The target was the GAE domain of human AP-1 complex subunit gamma-like 2. Its site comprised several strands and their adjoining loops, offering exposed backbone, nonpolar surface and positively charged side chains.

Target sequence: APIPDLKVFEREGVQLNLSFIRPPENPALLLITITATNFSEGDVTHFICQAAVPKSLQLQLQAPSGNTVPARGGLPITQLFRILNPNKAPLRLKLRLTYDHFHQSVQEIFEVNNLP

Starting minibinder, 67 residues: MSEAERAYFEELKKKLEKRGVEISVEELDEILKKNGYNLFEDDGDFLWAKAITDEMIEKVKKIVESN

Co-folded model of the target and the binder:
């Protein structure tokens, strides 16, 4: 069965959604796609998502699709994270989002809850 | 060097090779540390990583070429 998505961030019409794949051929691997969307009236620019996991896990961030999410449901940003957890350690994930929106610099740091 | 850090440096090394820079993971780690360029942020329990972008690759290339 597919793993349900998580909406992990919302601020002034800017949202971040995580979708998950656990390939059955590699049970140690978790694939996370982040999708940043913007339904506000102002563009999101200089968007960067950084991530952290405990040192016992391996994290690889692929290059994002872009760094801008135009206003009013413009083309989203997507980015793939690969997490290897061969020893079945507890998975914890922190995100740091930085971007410009409505002529302000935004920085948000949080831990993602309810990871599958 | 942890396995997580090594995996990251291996990816960066491959992208540098495409730009004409030949370097081992060990040399890359040493040169970046010597020049105060940090690819990871260690906050005790967690290790933060960045996506490898063209801008980062060019900056790292300049650092490596200066050494």
């Amino acid at each position: 069965a597919p793993i349900p998505d998580l909406k992990v961030f919302e601020r002034e019409g800017v949202q971040l959604n995580l979708s998950f794949i656990r390939p059955p051929e590699n049970p140690a691997l978790l694939l996370i796609t982040i999708t940043a969307t913007n339904f506000s009236e102002g563009d999101v620019t200089h968007f960067i998502c950084q991530a952290a996991v405990p040192k016992s896990l391996q994290l690889q961030l692929q290059a994002p699709s872009g760094n801008t999410v135009p206003a009013r449901g413009g083309l989203p940003i997507t980015q793939l994270f690969r997490i290897l957890n061969p020893n079945k350690a507890p998975l914890r994930l922190k995100l740091r989002l930085t971007y410009d929106h409505f002529h302000q610099s935004v920085q948000e740091i949080f831990e993602v809850n309810n990871l599958p | 060097m942890s396995e997580a850090e090594r995996a990251y440096f291996e990816e960066l090394k491959k992208k540098l090779e495409k730009r004409g820079v030949e370097i081992s993971v060990e040399e890359l780690d040493e040169i970046l540390k010597k020049n105060g360029y940090n690819l990871f942020e260690d906050d005790g329990d967690f290790l933060w990583a960045k996506a490898i972008t063209d801008e980062m690759i060019e900056k790292v290339k300049k650092i490596v070429e200066s050494n």

Every statement about binding came from a prediction, and the structures too were computed rather than measured.

In the starting model, binder Asp45, Leu47 and Ala49 formed backbone hydrogen bonds with target Lys55, Val53 and Ala51, respectively. Binder Phe46 and Trp48 covered the surface around target Ala52, while binder Glu41, Asp42 and Asp43 formed salt bridges with target Arg96, Lys55 and Lys94. Each round began from the best design so far, called the parent sequence, and was compared with it.

Round 1 combined p.Glu41Tyr and p.Ala51Tyr, and predicted binding was about the same. Binder Tyr51 reached beyond target Leu61 to Gln62, Ala63 and Pro64, but Tyr41 gave up the salt bridge to target Arg96. Gain and loss may have cancelled, and neither replacement was kept.

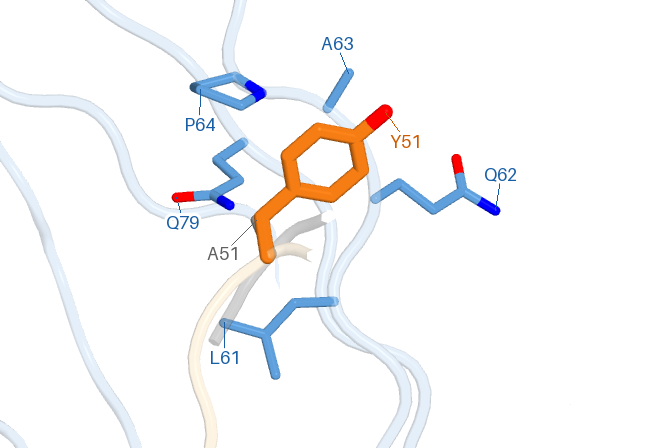
The p.Ala51Tyr replacement, with the old side chain gray, the new one orange, and target Leu61, Gln62, Ala63, Pro64 and Gln79 blue. Dashes in these pictures mark polar contacts in a single prediction; the text counts only contacts that most of the models share.

In round 2, p.Phe46Trp and p.Lys50Ser made predicted binding weaker. Binder Trp46 retained the phenylalanine's partners and added target Leu93 and Glu111, while Ser50 hydrogen-bonded to target Gln50. These added contacts did not explain the decline, and the parent sequence stood.

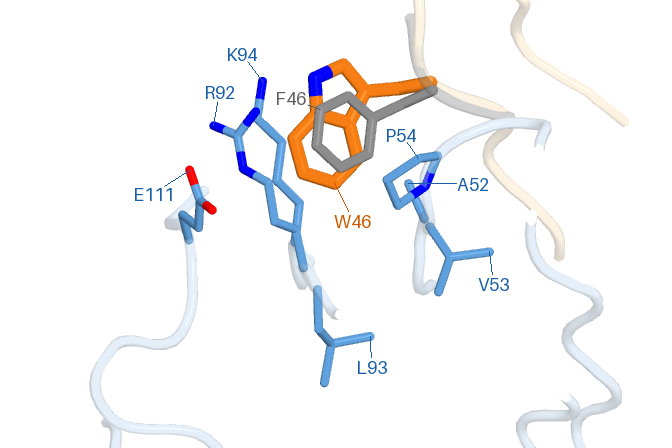
The p.Phe46Trp replacement among target Ala52, Pro54, Arg92, Leu93, Lys94 and Glu111.

Round 3 introduced p.Ala4Gln, p.Asp45Glu and p.Lys50Met, giving slightly stronger predicted binding. Binder Gln4 hydrogen-bonded to the backbone of target Leu57 and rested against Gln58. Binder Glu45, one carbon longer than aspartate, kept its backbone bond and reached target Arg92 for a salt bridge. Binder Met50 lay against target Gln50, which lysine had only grazed. Any of these could have helped, and all three were carried forward.

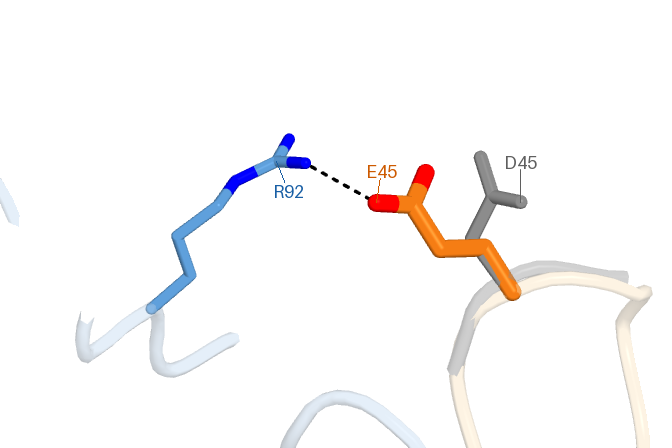
The p.Asp45Glu replacement beside target Arg92.

With p.Phe46Met and p.Trp48Thr in round 4, predicted binding became weaker. Binder Trp48 had spread from target Gln50 and Ala51 across to Arg96 and Ile109, whereas Thr48 met only target Ala52. Binder Met46 also lost touch with target Lys94. The short, polar threonine probably left too much surface uncovered, and the pair was dropped.

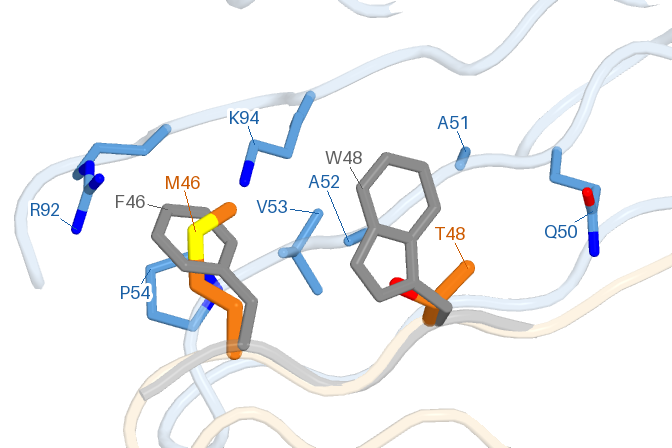
The p.Phe46Met and p.Trp48Thr replacements with target Gln50 through Pro54, Arg92 and Lys94.

Round 5 tried p.Asp43Ser, p.Gly44Trp and p.Trp48Phe, and predicted binding was far weaker. The binder could not be placed reliably, so its new contacts were unknown. In the parent sequence, which was retained, the backbone of Gly44 bonded to target Lys55. Glycine permits loop shapes that tryptophan resists, making strain one possible cause, though the lost charge at 43 or smaller ring at 48 may also have mattered.

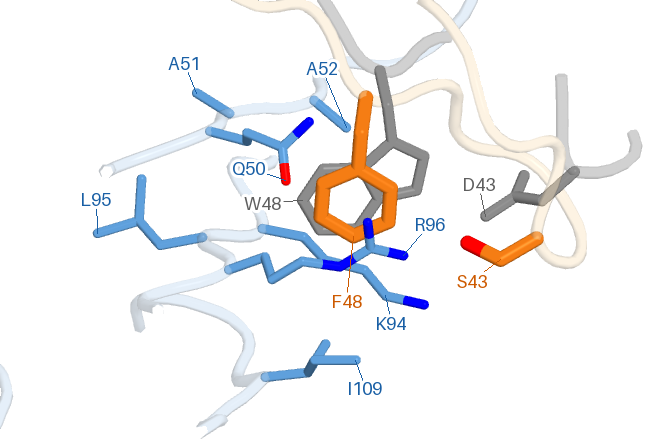
The p.Trp48Phe and p.Asp43Ser replacements with target Gln50, Ala52, Lys94, Arg96 and Ile109.

The replacements of round 6, p.Leu47Val and p.Met50Trp, led to weaker predicted binding and were discarded. Binder Leu47 had paired with the backbone of target Val53, and Met50 had touched target Gln50. No dependable arrangement emerged for the variant, leaving it unclear whether the shorter valine or bulkier tryptophan was responsible.

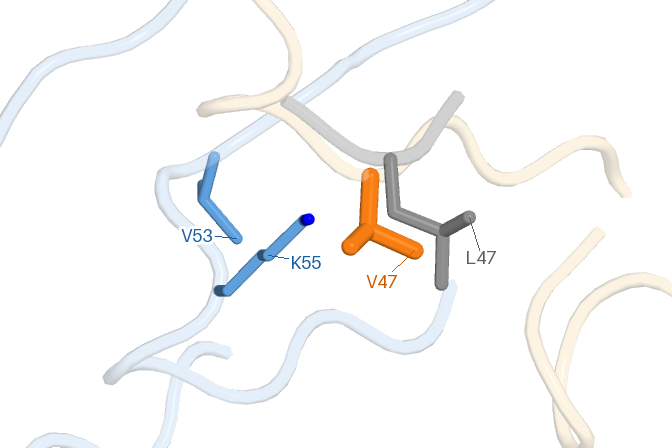
The p.Leu47Val replacement near target Val53 and Lys55.

Round 7 paired p.Phe46Met with p.Ala51Leu and left predicted binding essentially unchanged. Binder Met46 met the same residues as phenylalanine, and Leu51 extended to target Gln62 and Ala63. Elsewhere, binder Glu3 gained a hydrogen bond while Gln4, Gly44 and Glu45 lost theirs, perhaps an even trade. The parent sequence stayed.

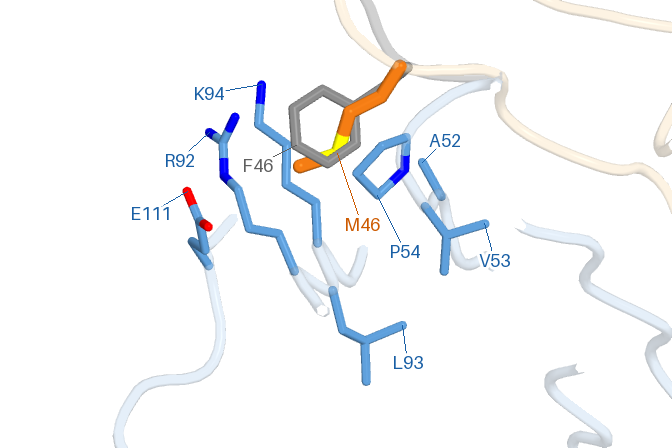
The p.Phe46Met replacement among target Ala52, Val53, Pro54, Arg92 and Lys94.

Round 8 combined p.Phe46Met and p.Trp48Leu, and predicted binding was far stronger. Binder Met46 added target Leu93, while Leu48 held target Gln50, Ala51, Ala52 and Arg96 but released Lys94, Leu95 and Ile109. Binder Gln4 gained hydrogen bonds to the backbone of target Val53 and Pro54, although binder Gly44 and Leu47 lost their backbone bonds.

This design differed from that of round 4 only at position 48, so alongside Met46, leucine was clearly favored over threonine. It plausibly supplied enough nonpolar surface while fitting more easily than a rigid tryptophan. Both replacements entered the parent sequence.

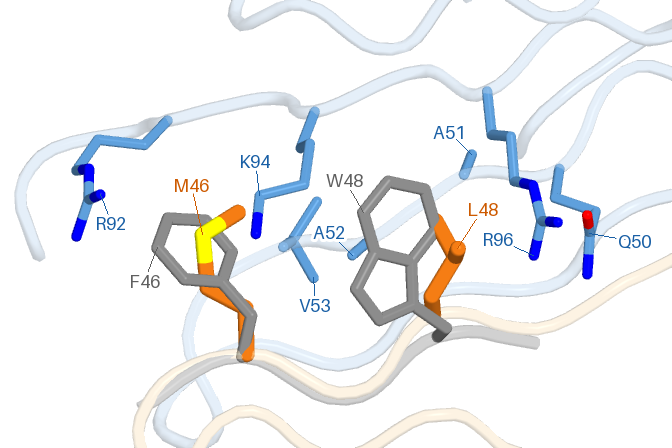
The p.Phe46Met and p.Trp48Leu replacements with target Gln50 through Val53, Arg92, Lys94 and Arg96.

In round 9, p.Ala49Leu and p.Ala51Pro yielded stronger predicted binding. Binder Leu49 preserved the backbone bond to target Ala51 and added nonpolar contact with target Leu59 and Leu61. Binder Pro51 touched target Ile48, Cys49 and Gln50 as well as Leu61, and binder Thr53 met target Pro64. Leucine may have buried more hydrophobic surface while proline steadied the loop, but their effects were not separated. Both were kept.

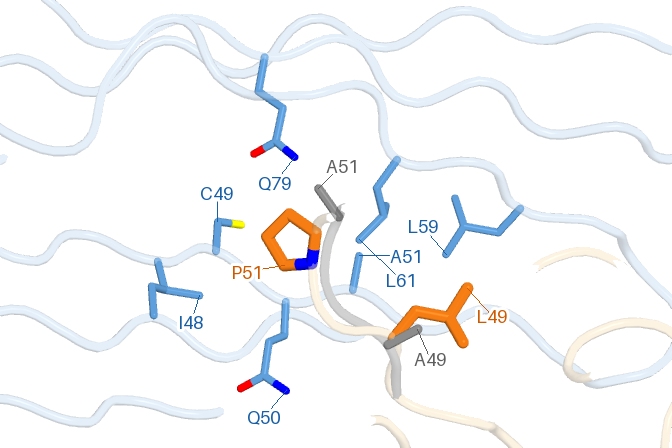
The p.Ala51Pro and p.Ala49Leu replacements with target Ile48 through Ala51, Leu59 and Leu61.

After p.Glu11Asn and p.Glu55Tyr in round 10, predicted binding remained similar. The shorter binder Asn11 only brushed target Gln60, against which glutamate had rested, and Tyr55 lost a marginal contact with target Asn67. These positions seemed to contribute little, and neither replacement was adopted.

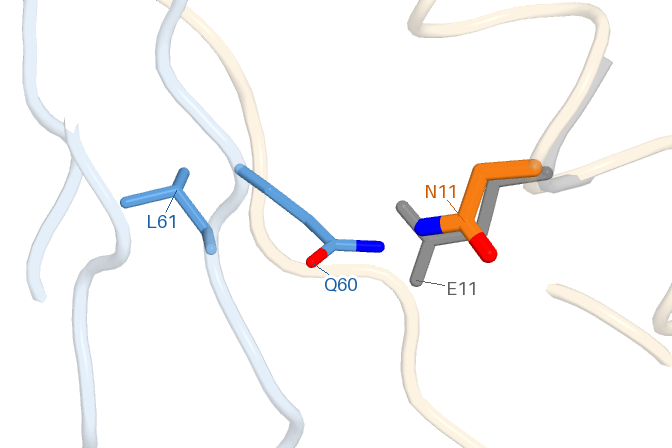
The p.Glu11Asn replacement beside target Gln60 and Leu61.

Round 11 brought p.Met46Phe, p.Leu49Pro and p.Pro51Gln, with much weaker predicted binding. The model gave no trustworthy placement, and the variant was set aside. Proline lacks a backbone amide hydrogen and suits strands poorly, so at binder position 49 it may have disrupted pairing with target Ala51. Removing Met46 and Pro51 could have added to the cost.

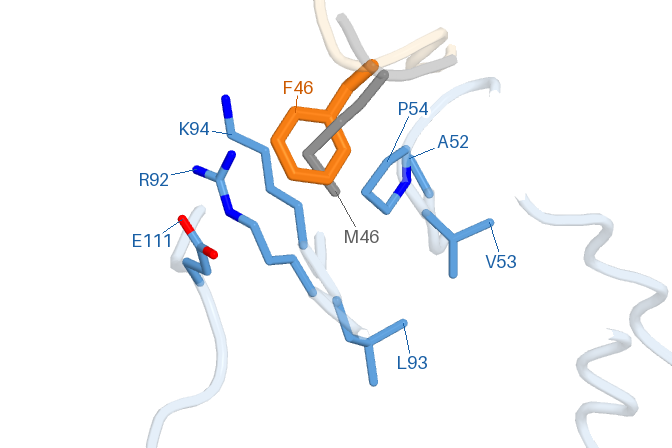
The p.Met46Phe replacement among target Ala52 through Pro54 and Arg92 through Lys94.

Round 12 made p.Glu3His and p.Gln4Phe in the binder's first helix, and predicted binding turned far weaker. Binder His3, like glutamate, only skimmed target Gln58. Binder Phe4 touched target Leu59 but could not reproduce glutamine's hydrogen bonds to the backbone of target Pro54 and Leu57. Binder Leu49 also lost contact with target Leu61. The missing polar anchor was a likely cause, and the parent sequence was retained.

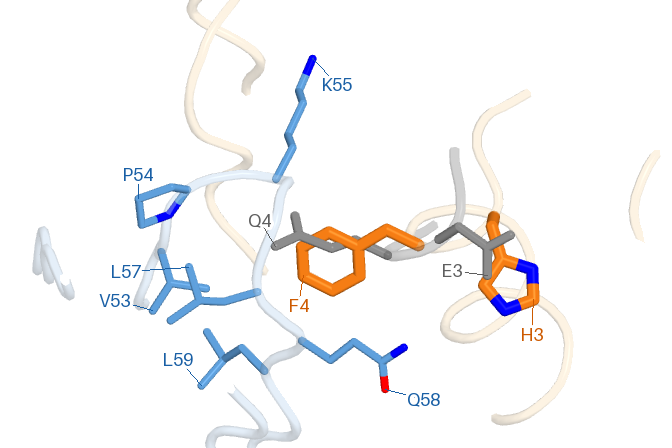
The p.Gln4Phe and p.Glu3His replacements near target Pro54, Lys55, Leu57, Gln58 and Leu59.

In round 13, p.Glu45Leu, p.Leu47Thr and p.Leu49Met produced no clear change in predicted binding. Binder Leu45 lost the salt bridge to target Arg92, Met49 lost contact with target Leu59 and Leu61, and position 47 remained peripheral. The backbone bonds at binder positions 45 and 49 survived, and Gln4 regained a bond to target Val53, which may have cushioned the losses. None was carried forward.

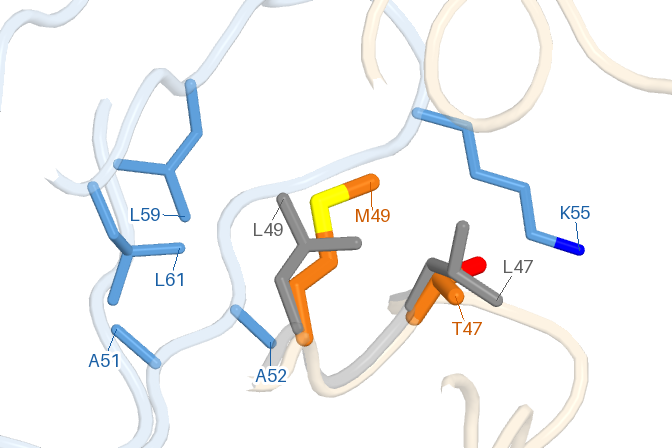
The p.Leu49Met and p.Leu47Thr replacements with target Ala51, Ala52, Lys55, Leu59 and Leu61.

Round 14 tested p.Glu45Tyr, p.Met46Trp and p.Leu49Asn, which made predicted binding far weaker. With no reliable bound structure, the reason was uncertain. Tryptophan at binder position 46 had also accompanied a decline in round 2, and polar Asn49 may have been a poor partner for target Leu59 and Leu61. The variant was dropped.

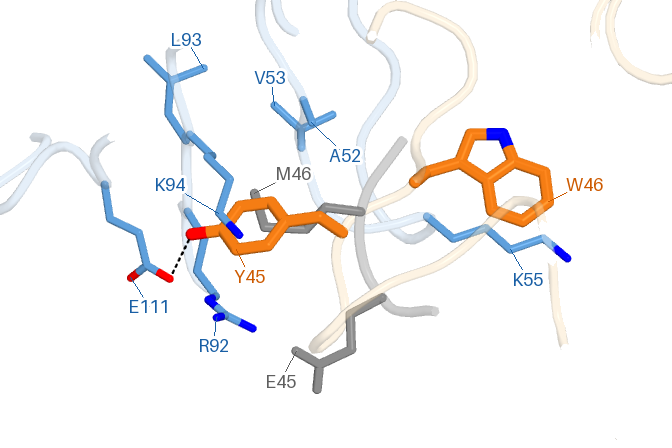
The p.Glu45Tyr and p.Met46Trp replacements with target Ala52, Val53, Lys55, Arg92 and Lys94.

The best design was that of round 9, with far stronger predicted binding than the start and a confidently modelled interface. It carried p.Ala4Gln, p.Asp45Glu, p.Phe46Met, p.Trp48Leu, p.Ala49Leu, p.Lys50Met and p.Ala51Pro.

Final sequence: MSEQERAYFEELKKKLEKRGVEISVEELDEILKKNGYNLFEDDGEMLLLMPITDEMIEKVKKIVESN

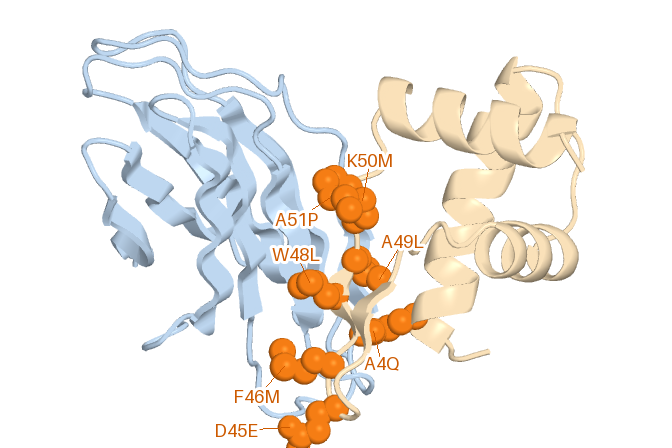
The whole final complex, with the target pale blue, the binder pale orange, and side chains that differ from the start as orange spheres.

The predictions favored an interface carried by binder positions 45 to 51, with backbone bonds from 45 and 49 to target Lys55 and Ala51. Medium-sized nonpolar side chains suited its center: binder Met46 and Leu48 together around target Ala52, and binder Leu49 against target Leu59 and Leu61, followed by binder Met50 and Pro51 over target Ile48 and Gln50. At the rim, the favored design had a hydrogen-bond donor, glutamine, at binder position 4, and acidic residues at 41, 42, 43 and 45 facing the target's lysines and arginines, although the salt bridges from 41 and 45 appeared negotiable.

The predictions disfavored threonine at binder position 48. On the less direct evidence of combined replacements, they also argued against phenylalanine at 4, tryptophan at 44, 46 or 50, and proline or asparagine at 49. Fit and backbone pairing appeared to matter more than side-chain bulk.